# Side-chain swaps in a minibinder against a hemerythrin domain-containing protein

The target was a hemerythrin domain-containing protein from a Planctomycetota bacterium.

Target sequence: MDAIQLLKRDHDQFRALLEKLEETSDRAIKARSALFHSLKAELVAHETIEEEILYPTMAEHRSAEDIVAHSYEEHHVIDVLLDELETLSFEDEAWSAKAHVLKENLEHHLEDEEEDLFPKALRLLSAEERADLGDEMEERQDEVLEAAVAHPHARVDKPR

Starting binder sequence: QASASTKEEERKKKRARLRIALLLIFAKEAADDDDGDGDDEEDSEEFFLIVLMMIIDMLAKFFQ

Predicted complex (target, then binder):
Amino acid sequence: MDAIQLLKRDHDQFRALLEKLEETSDRAIKARSALFHSLKAELVAHETIEEEILYPTMAEHRSAEDIVAHSYEEHHVIDVLLDELETLSFEDEAWSAKAHVLKENLEHHLEDEEEDLFPKALRLLSAEERADLGDEMEERQDEVLEAAVAHPHARVDKPR
Amino acid sequence: QASASTKEEERKKKRARLRIALLLIFAKEAADDDDGDGDDEEDSEEFFLIVLMMIIDMLAKFFQ
């Protein structure tokens, strides 16, 4: 699969999960917990394949260095929000407000990638290169998800 | 090579299984948690329907 098509599919999934999370009643704590942990696991796997495979490949091109650096910082903001939401009790009054802030930041990040990063990837990388990256990214994503199934609450430490 | 198309189908099946397994693990953990005092039937019905809808969505994306 083309690397950019893979990532766009994941982005559509995240939009759907964020919508479901926002529609969930504040009293439906079980649903909130299951949706949040599912979203987090999927986001961590998605960020991992970008940070290990796509972003370093694009950063080999000087014209992509700034856009890649920006994307890493947006991941850091999202990671902080995920950690804070996981640390709060799902019954906490602030949980819904912080989840909305996560939604805003994640949607902005997805749009930045779709409007800036992905078009640059299409210009800088050949279709064959993107297909090869997509295969590597799918394999790596499966490995991360397998590890999450084995250790569903393991914290993934990232540089910075 | 027919194995290239078959490999892609096997990857889709594996990915769907992993994502459903994670959802079921987290759903089971949420259901086993006694914090909610157990007897809120509307919360349990909403929770079950949400989990079921997510599984259906994951399966639908697998077959696309």

All structures and outcomes were predicted by computation, with effects judged from interface scores rather than by experiment.

## M54V

The M54V variant was superior to the starting design by the score and became the current lead. In the binder's second helix, Val54 rested against target Lys20 and Leu35, just as Met54 had. The contacts did not explain the gain, although a shorter, less flexible side chain may have filled the site more economically.

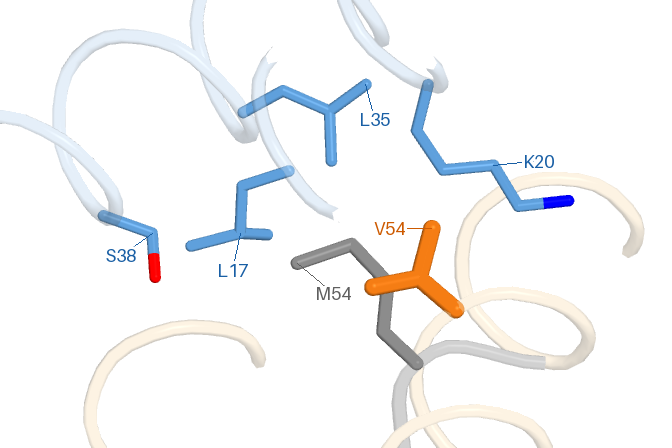
M54V is shown with target Leu17, Lys20, Leu35 and Ser38, with the old side chain in gray, the new one in orange and the target's residues in blue. Here and below, any dashes link polar atoms that lie close in one sampled model; only those that persist from model to model count as bonds in the text.

## K14V, F26M and E29A

Combining K14V, F26M and E29A gave a variant far inferior by the score, with no reliable predicted placement on the target. In the current lead's first helix, Lys14 formed a salt bridge with target Glu146, Phe26 lay against target Ala34, His37, Ser38, Pro152 and His153, and Glu29 hydrogen-bonded to that same His153. Losing the broad aromatic contact was a plausible cause, but no swap was isolated.

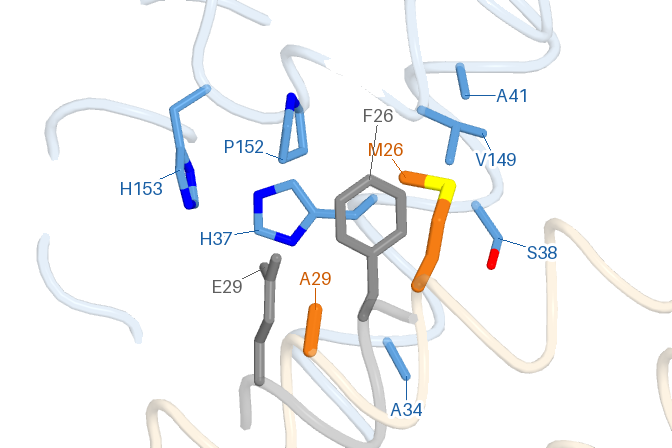
F26M and E29A are shown near target His37, Ser38, Pro152 and His153.

## L22Y and E29Q

The L22Y and E29Q pair was also far inferior by the score. In the current lead, Leu22 met target Ala148 and Val149, and Glu29 bonded to target His153. A bulky, hydroxyl-bearing ring may have suited the small nonpolar patch poorly, but the modelled complex was too uncertain to show new contacts.

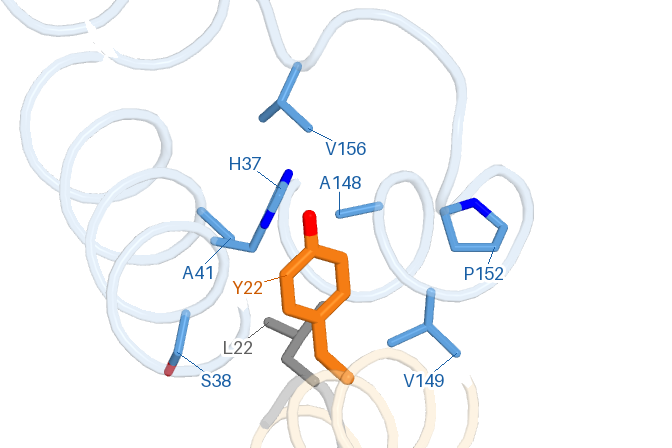
L22Y is shown among target His37, Ala41, Ala148 and Val149.

## L18N, F26W, E29N and F47Y

By the score, the variant with L18N, F26W, E29N and F47Y was far inferior, and it had no dependable binding geometry. The swaps altered the binder's Phe26 and Glu29 site, along with Leu18, which had touched target Leu145 and Glu146, and Phe47, which had touched target Lys30 and Ala31. Added polarity and added bulk could not be separated as causes.

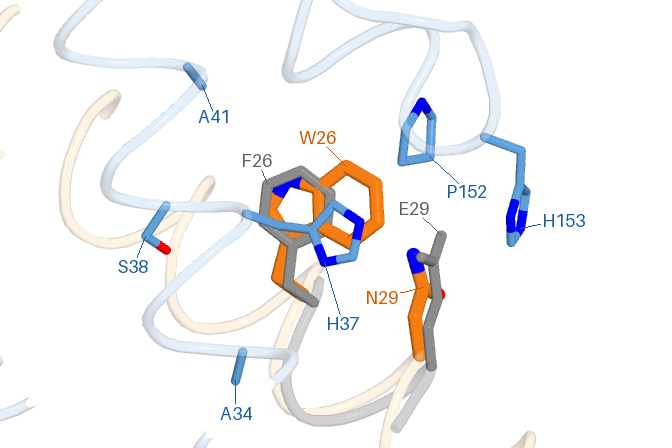
F26W and E29N appear beside target His37, Ser38, Pro152 and His153.

## I25L and M58L

The swaps I25L and M58L proved inferior by the score and were dropped. Binder Ile25 had leaned on target Val149 and Pro152, whereas Leu25 only grazed Val149. Binder position 58 made marginal contact before and after. This suggested that branching mattered at position 25, since isoleucine and leucine differ in shape rather than size.

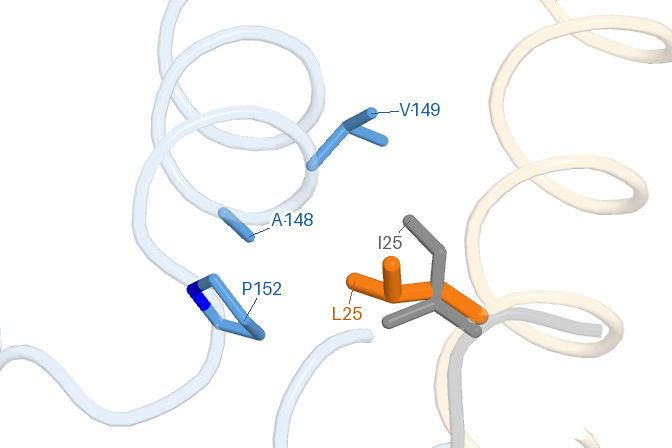
I25L is shown with target Ala148, Val149 and Pro152.

## K12M, K14H, L22K and S44F

A variant carrying K12M, K14H, L22K and S44F was far inferior by the score and could not be positioned with confidence. Binder Lys12 and Ser44 had been peripheral, but Lys14 had paired with target Glu146, and Leu22 had covered target Ala148 and Val149. Placing a charge on that nonpolar patch was a likely, though unisolated, penalty.

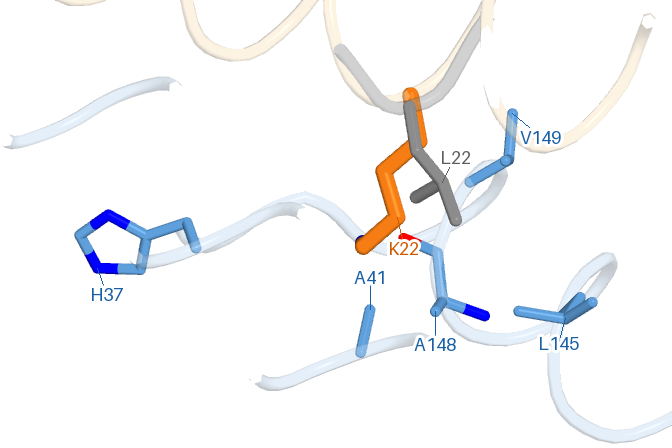
L22K is shown amid target Ala41, Leu145, Ala148 and Val149.

## R19Q and M53E

Together, R19Q and M53E were superior by the score and entered the current lead. Binder Arg19 had formed salt bridges with target Asp10 and Glu42; Gln19 stayed against Glu42 and hydrogen-bonded to target Gln13. On the second helix, Met53 had lacked a steady partner, while Glu53 formed a salt bridge with target Lys20. Either new polar contact may have outweighed the lost ion pairs, which included that of binder Arg15 with target Glu138.

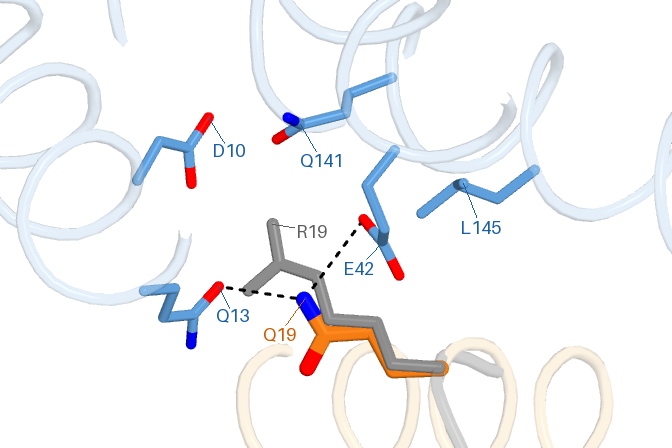
R19Q is shown with target Asp10, Gln13 and Glu42.

## F47L

F47L alone was comparable by the score, and the current lead stood. Binder Leu47 touched target Lys30 and Ala31 as Phe47 had, so an aromatic ring appeared unnecessary there.

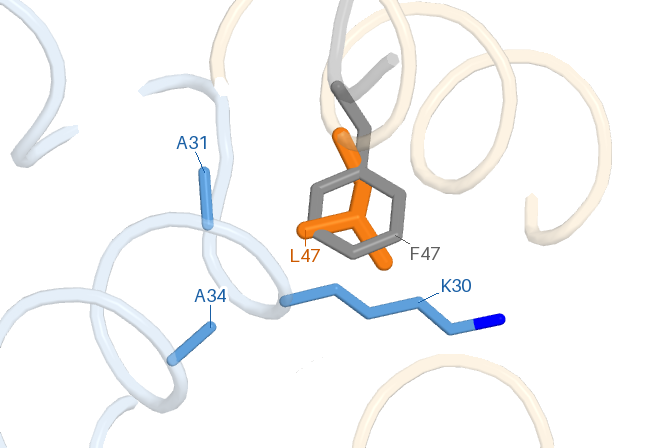
F47L appears beside target Lys30, Ala31 and Ala34.

## K7R, S44D, F47L and M58Y

The variant with K7R, S44D, F47L and M58Y was superior by the score and became the current lead. Binder Ser44 had only brushed target Lys30, but Asp44 formed a salt bridge with it, and neighboring Asp43 gained hydrogen bonds to the target backbone at Ile29 and Lys30. Binder Tyr58 made only light contact, and position 7 still had no steady partner. With F47L neutral alone, the new charge pair was a reasonable, unproven explanation.

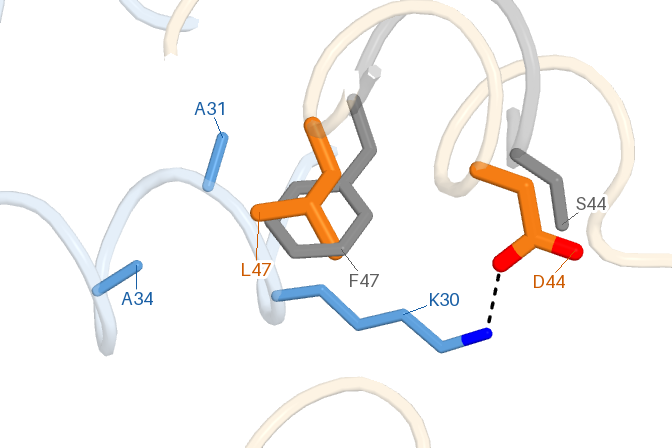
F47L and S44D are shown with target Lys30, Ala31 and Ala34.

## L18I, D40H, D43Q and D57M

L18I, D40H, D43Q and D57M were jointly superior by the score and were carried forward. Binder Ile18 kept leucine's contacts with target Asp142, Leu145 and Glu146. His40 newly skimmed target Lys30, and Gln43 stayed against that lysine without the aspartate's backbone bonds. Met57 traded a salt bridge with target Lys20 for contact with target Gln13 and Leu17. Added nonpolar packing may have repaid the polar losses.

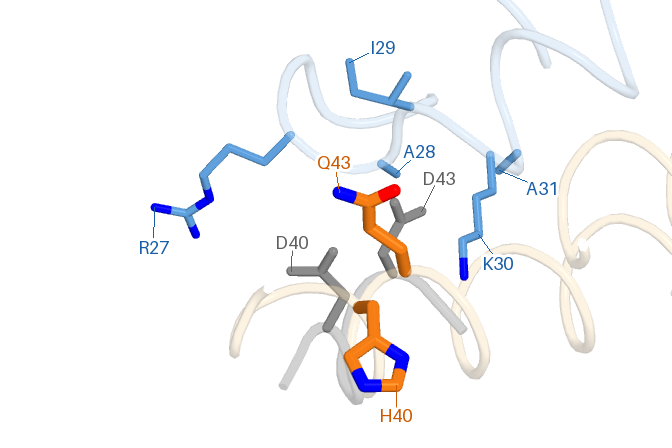
D43Q and D40H are shown near target Ala28, Ile29 and Lys30.

## K12R, Q19N and L22F

The score rated the K12R, Q19N and L22F variant inferior. Binder Phe22 extended leucine's contacts to target His37, Ser38 and Pro152, while binder Phe26 lost touch with Ser38. The shorter Asn19 lacked glutamine's hydrogen bonds to target Gln13 and Glu42, and Arg12 pressed a positive charge against target Arg9, which Lys12 had scarcely reached. Crowding, lost bonds or repulsion could each have contributed.

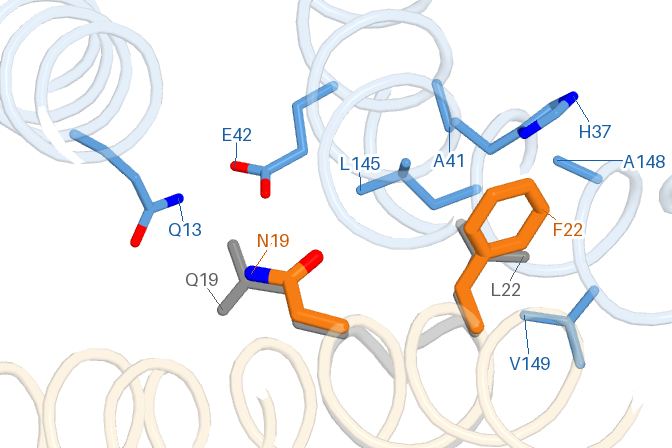
L22F and Q19N are shown with target Gln13, His37, Glu42, Ala148 and Val149.

## R11K, I50A and K61T

With R11K, I50A and K61T, the variant was superior by the score and took over as the current lead. Binder Lys11 kept the salt bridge to target Asp135 but not to Glu138, and Ala50 largely withdrew from target Lys20, Ala31 and Leu35. Thr61 replaced a hydrogen bond to target Gln13 with packing against Gln13 and Arg9. Binder Met57 also reached target Ala16, and Phe62 reached target Arg9, suggesting that the end of the second helix had settled closer.

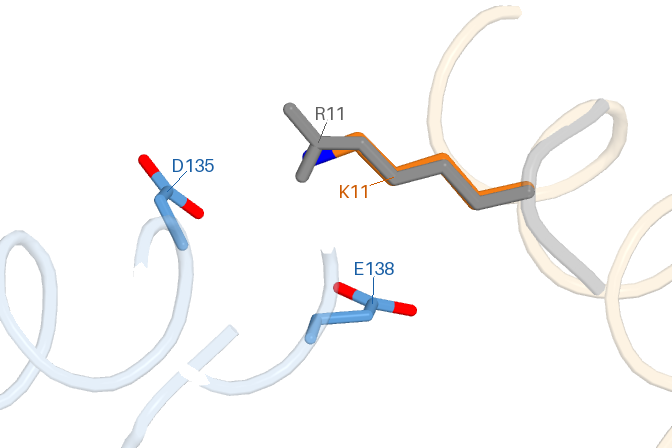
R11K is shown with target Asp135 and Glu138.

## R15G and H40T

R15G with H40T was about level by the score and was not adopted. Binder Arg15 had bonded to target Glu138, Gln141 and Asp142, whereas Gly15 hardly reached Asp142. Binder position 40 remained peripheral. The contacts did not explain such tolerance, though removing a positive charge near target Arg9 may have offset the losses.

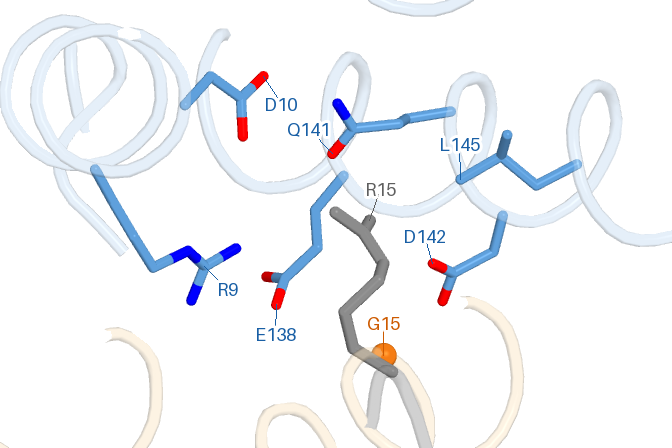
R15G is shown among target Arg9, Glu138, Gln141 and Asp142.

## S5A and E29Q

The S5A and E29Q variant roughly matched the current lead by the score and did not replace it. Binder position 5 had no lasting contact in either form. Gln29 bonded to the backbone of target Pro152 instead of to His153, and binder Phe26 lost contact with both. This tolerance pointed toward L22Y as the cause of the earlier large drop with E29Q, although the background had changed.

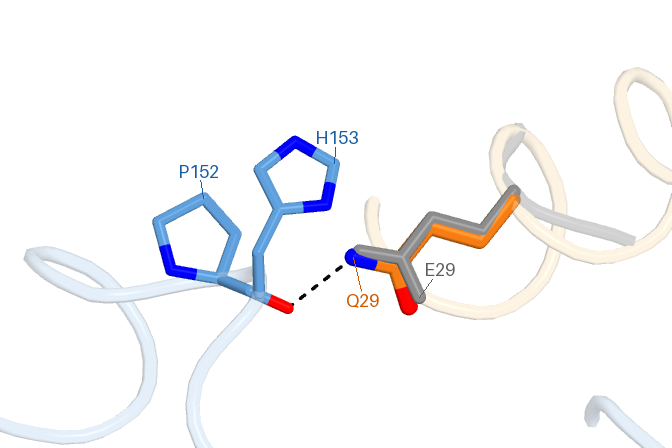
E29Q appears beside target Pro152 and His153.

## K14E, A21G, L22G and Q43L

The combination of K14E, A21G, L22G and Q43L came out inferior by the score. Binder Lys14 had rested on target Asp142, while Glu14 brought a like charge near target Glu146. Gly22 gave up nearly all of leucine's contact with target Ala41, Ala148 and Val149, and Gly21 lost a faint touch on Val149. Leu43 lost glutamine's hold on target Lys30. Adjacent glycines may also have loosened the helix.

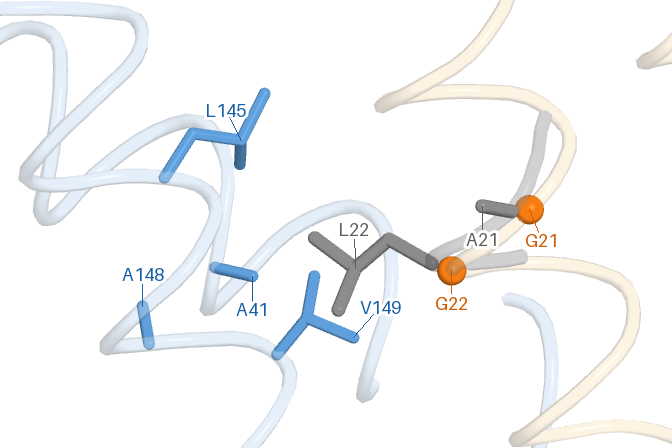
L22G and A21G are shown with target Ala41, Leu145, Ala148 and Val149.

## Q1H, E29Q and A31K

Q1H, E29Q and A31K left the score essentially unchanged and were not kept. Binder Gln29 again shifted its bond from target His153 to the Pro152 backbone, while binder positions 1 and 31 made little or no contact before or after. A new salt bridge from binder Asp34 to target Lys30 brought no evident net benefit.

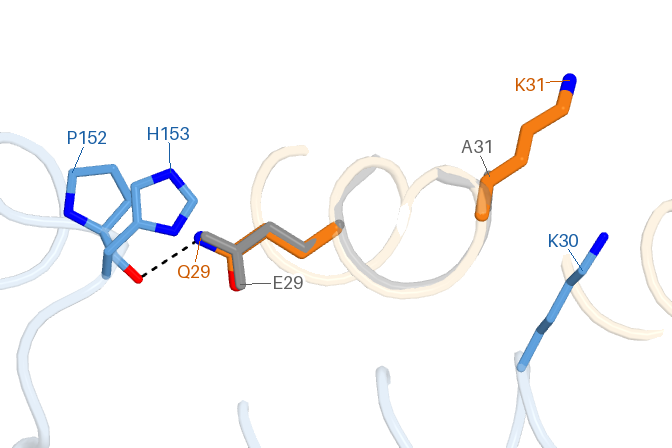
E29Q and A31K are shown with target Lys30, Pro152 and His153.

## I18V, A21S, A30G and V54T

The variant bearing I18V, A21S, A30G and V54T was inferior by the score. Binder Val18 retained only target Leu145 among isoleucine's partners. Gly30 drew back from target Lys30 and Thr54 from target Leu17, while position 21 stayed marginal. Smaller or more polar side chains seemed to have thinned the packing on both helices.

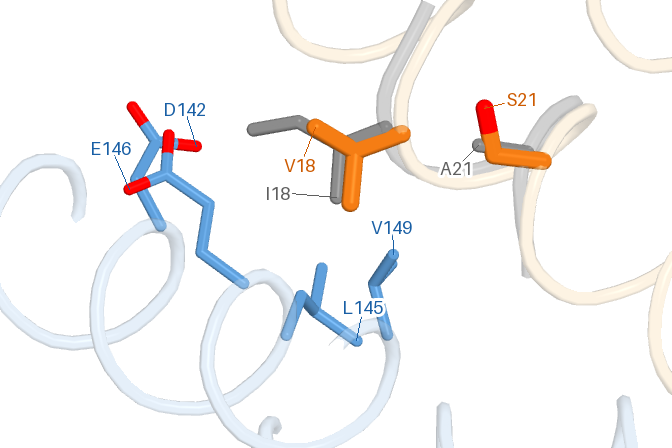
I18V and A21S are shown near target Asp142, Leu145, Glu146 and Val149.

## A27L, E29N and F62S

By the score, A27L, E29N and F62S made an inferior variant. Binder Ser62 lost the ring's contact with target Arg9, and Leu27, like alanine, merely brushed target Ala34. Asn29 moved its bond from target His153 to the Pro152 backbone, as the tolerated glutamine had. That made F62S a plausible cause, though it was not tested alone.

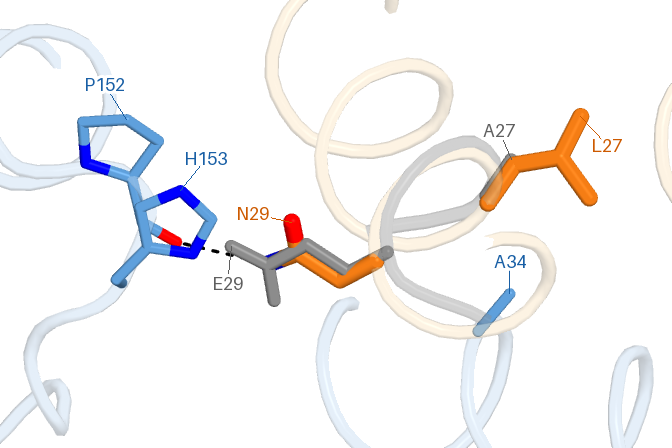
E29N and A27L are shown with target Ala34, Pro152 and His153.

## D35G

D35G was on a par with the current lead by the score and was not retained. In the binder's loop, Asp35 had no steady partner and Gly35 only skimmed target Glu91, consistent with a position at the interface's edge.

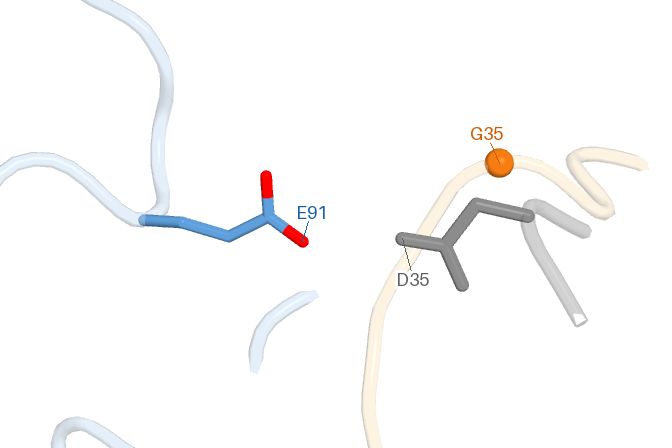
D35G is shown beside target Glu91.

## The final design

The best design was the variant that introduced R11K, I50A and K61T. It also carried K7R, L18I, R19Q, D40H, D43Q, S44D, F47L, M53E, M54V, D57M and M58Y. It was far superior to the start by the score, and its interface was predicted with confidence.

Final sequence: QASASTREEEKKKKRARIQIALLLIFAKEAADDDDGDGDHEEQDEELFLAVLEVIIMYLATFFQ

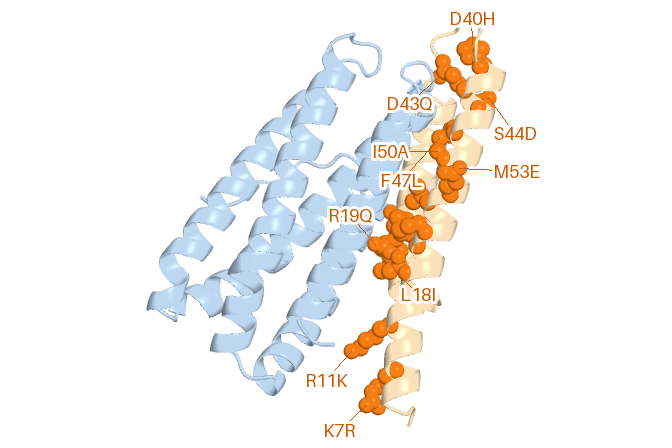
The final complex is shown with the target in pale blue, the binder in pale orange and the side chains that differ from the start as orange spheres.

## What the predictions favored

On the binder's first helix, the predictions favored a nonpolar ridge of Ile18, Leu22, Ile25 and Phe26, facing the target from Leu145 to His153 and around His37 and Ala41. Polar residues flanked it: Lys11 by target Asp135, Gln19 reaching target Gln13 and Glu42, and glutamate or glutamine at position 29. Binder Arg15 appeared dispensable despite its extensive contacts.

On the second helix, they favored acidic residues at positions 44 and 53, opposite target Lys30 and Lys20. Binder Val54 and Met57 covered target Leu17, Thr61 and Phe62 lay against target Arg9, and leucine sufficed at position 47.

The predictions disfavored every variant that replaced binder Leu22, whether with an aromatic residue, lysine or glycine, and every variant that replaced Phe26. Other changes to avoid were thinner packing at binder positions 18, 25, 54 and 62, and new like charges beside target Arg9 or Glu146. Because most swaps came in groups, these preferences remained largely inferences, and only M54V was shown to improve the score by itself.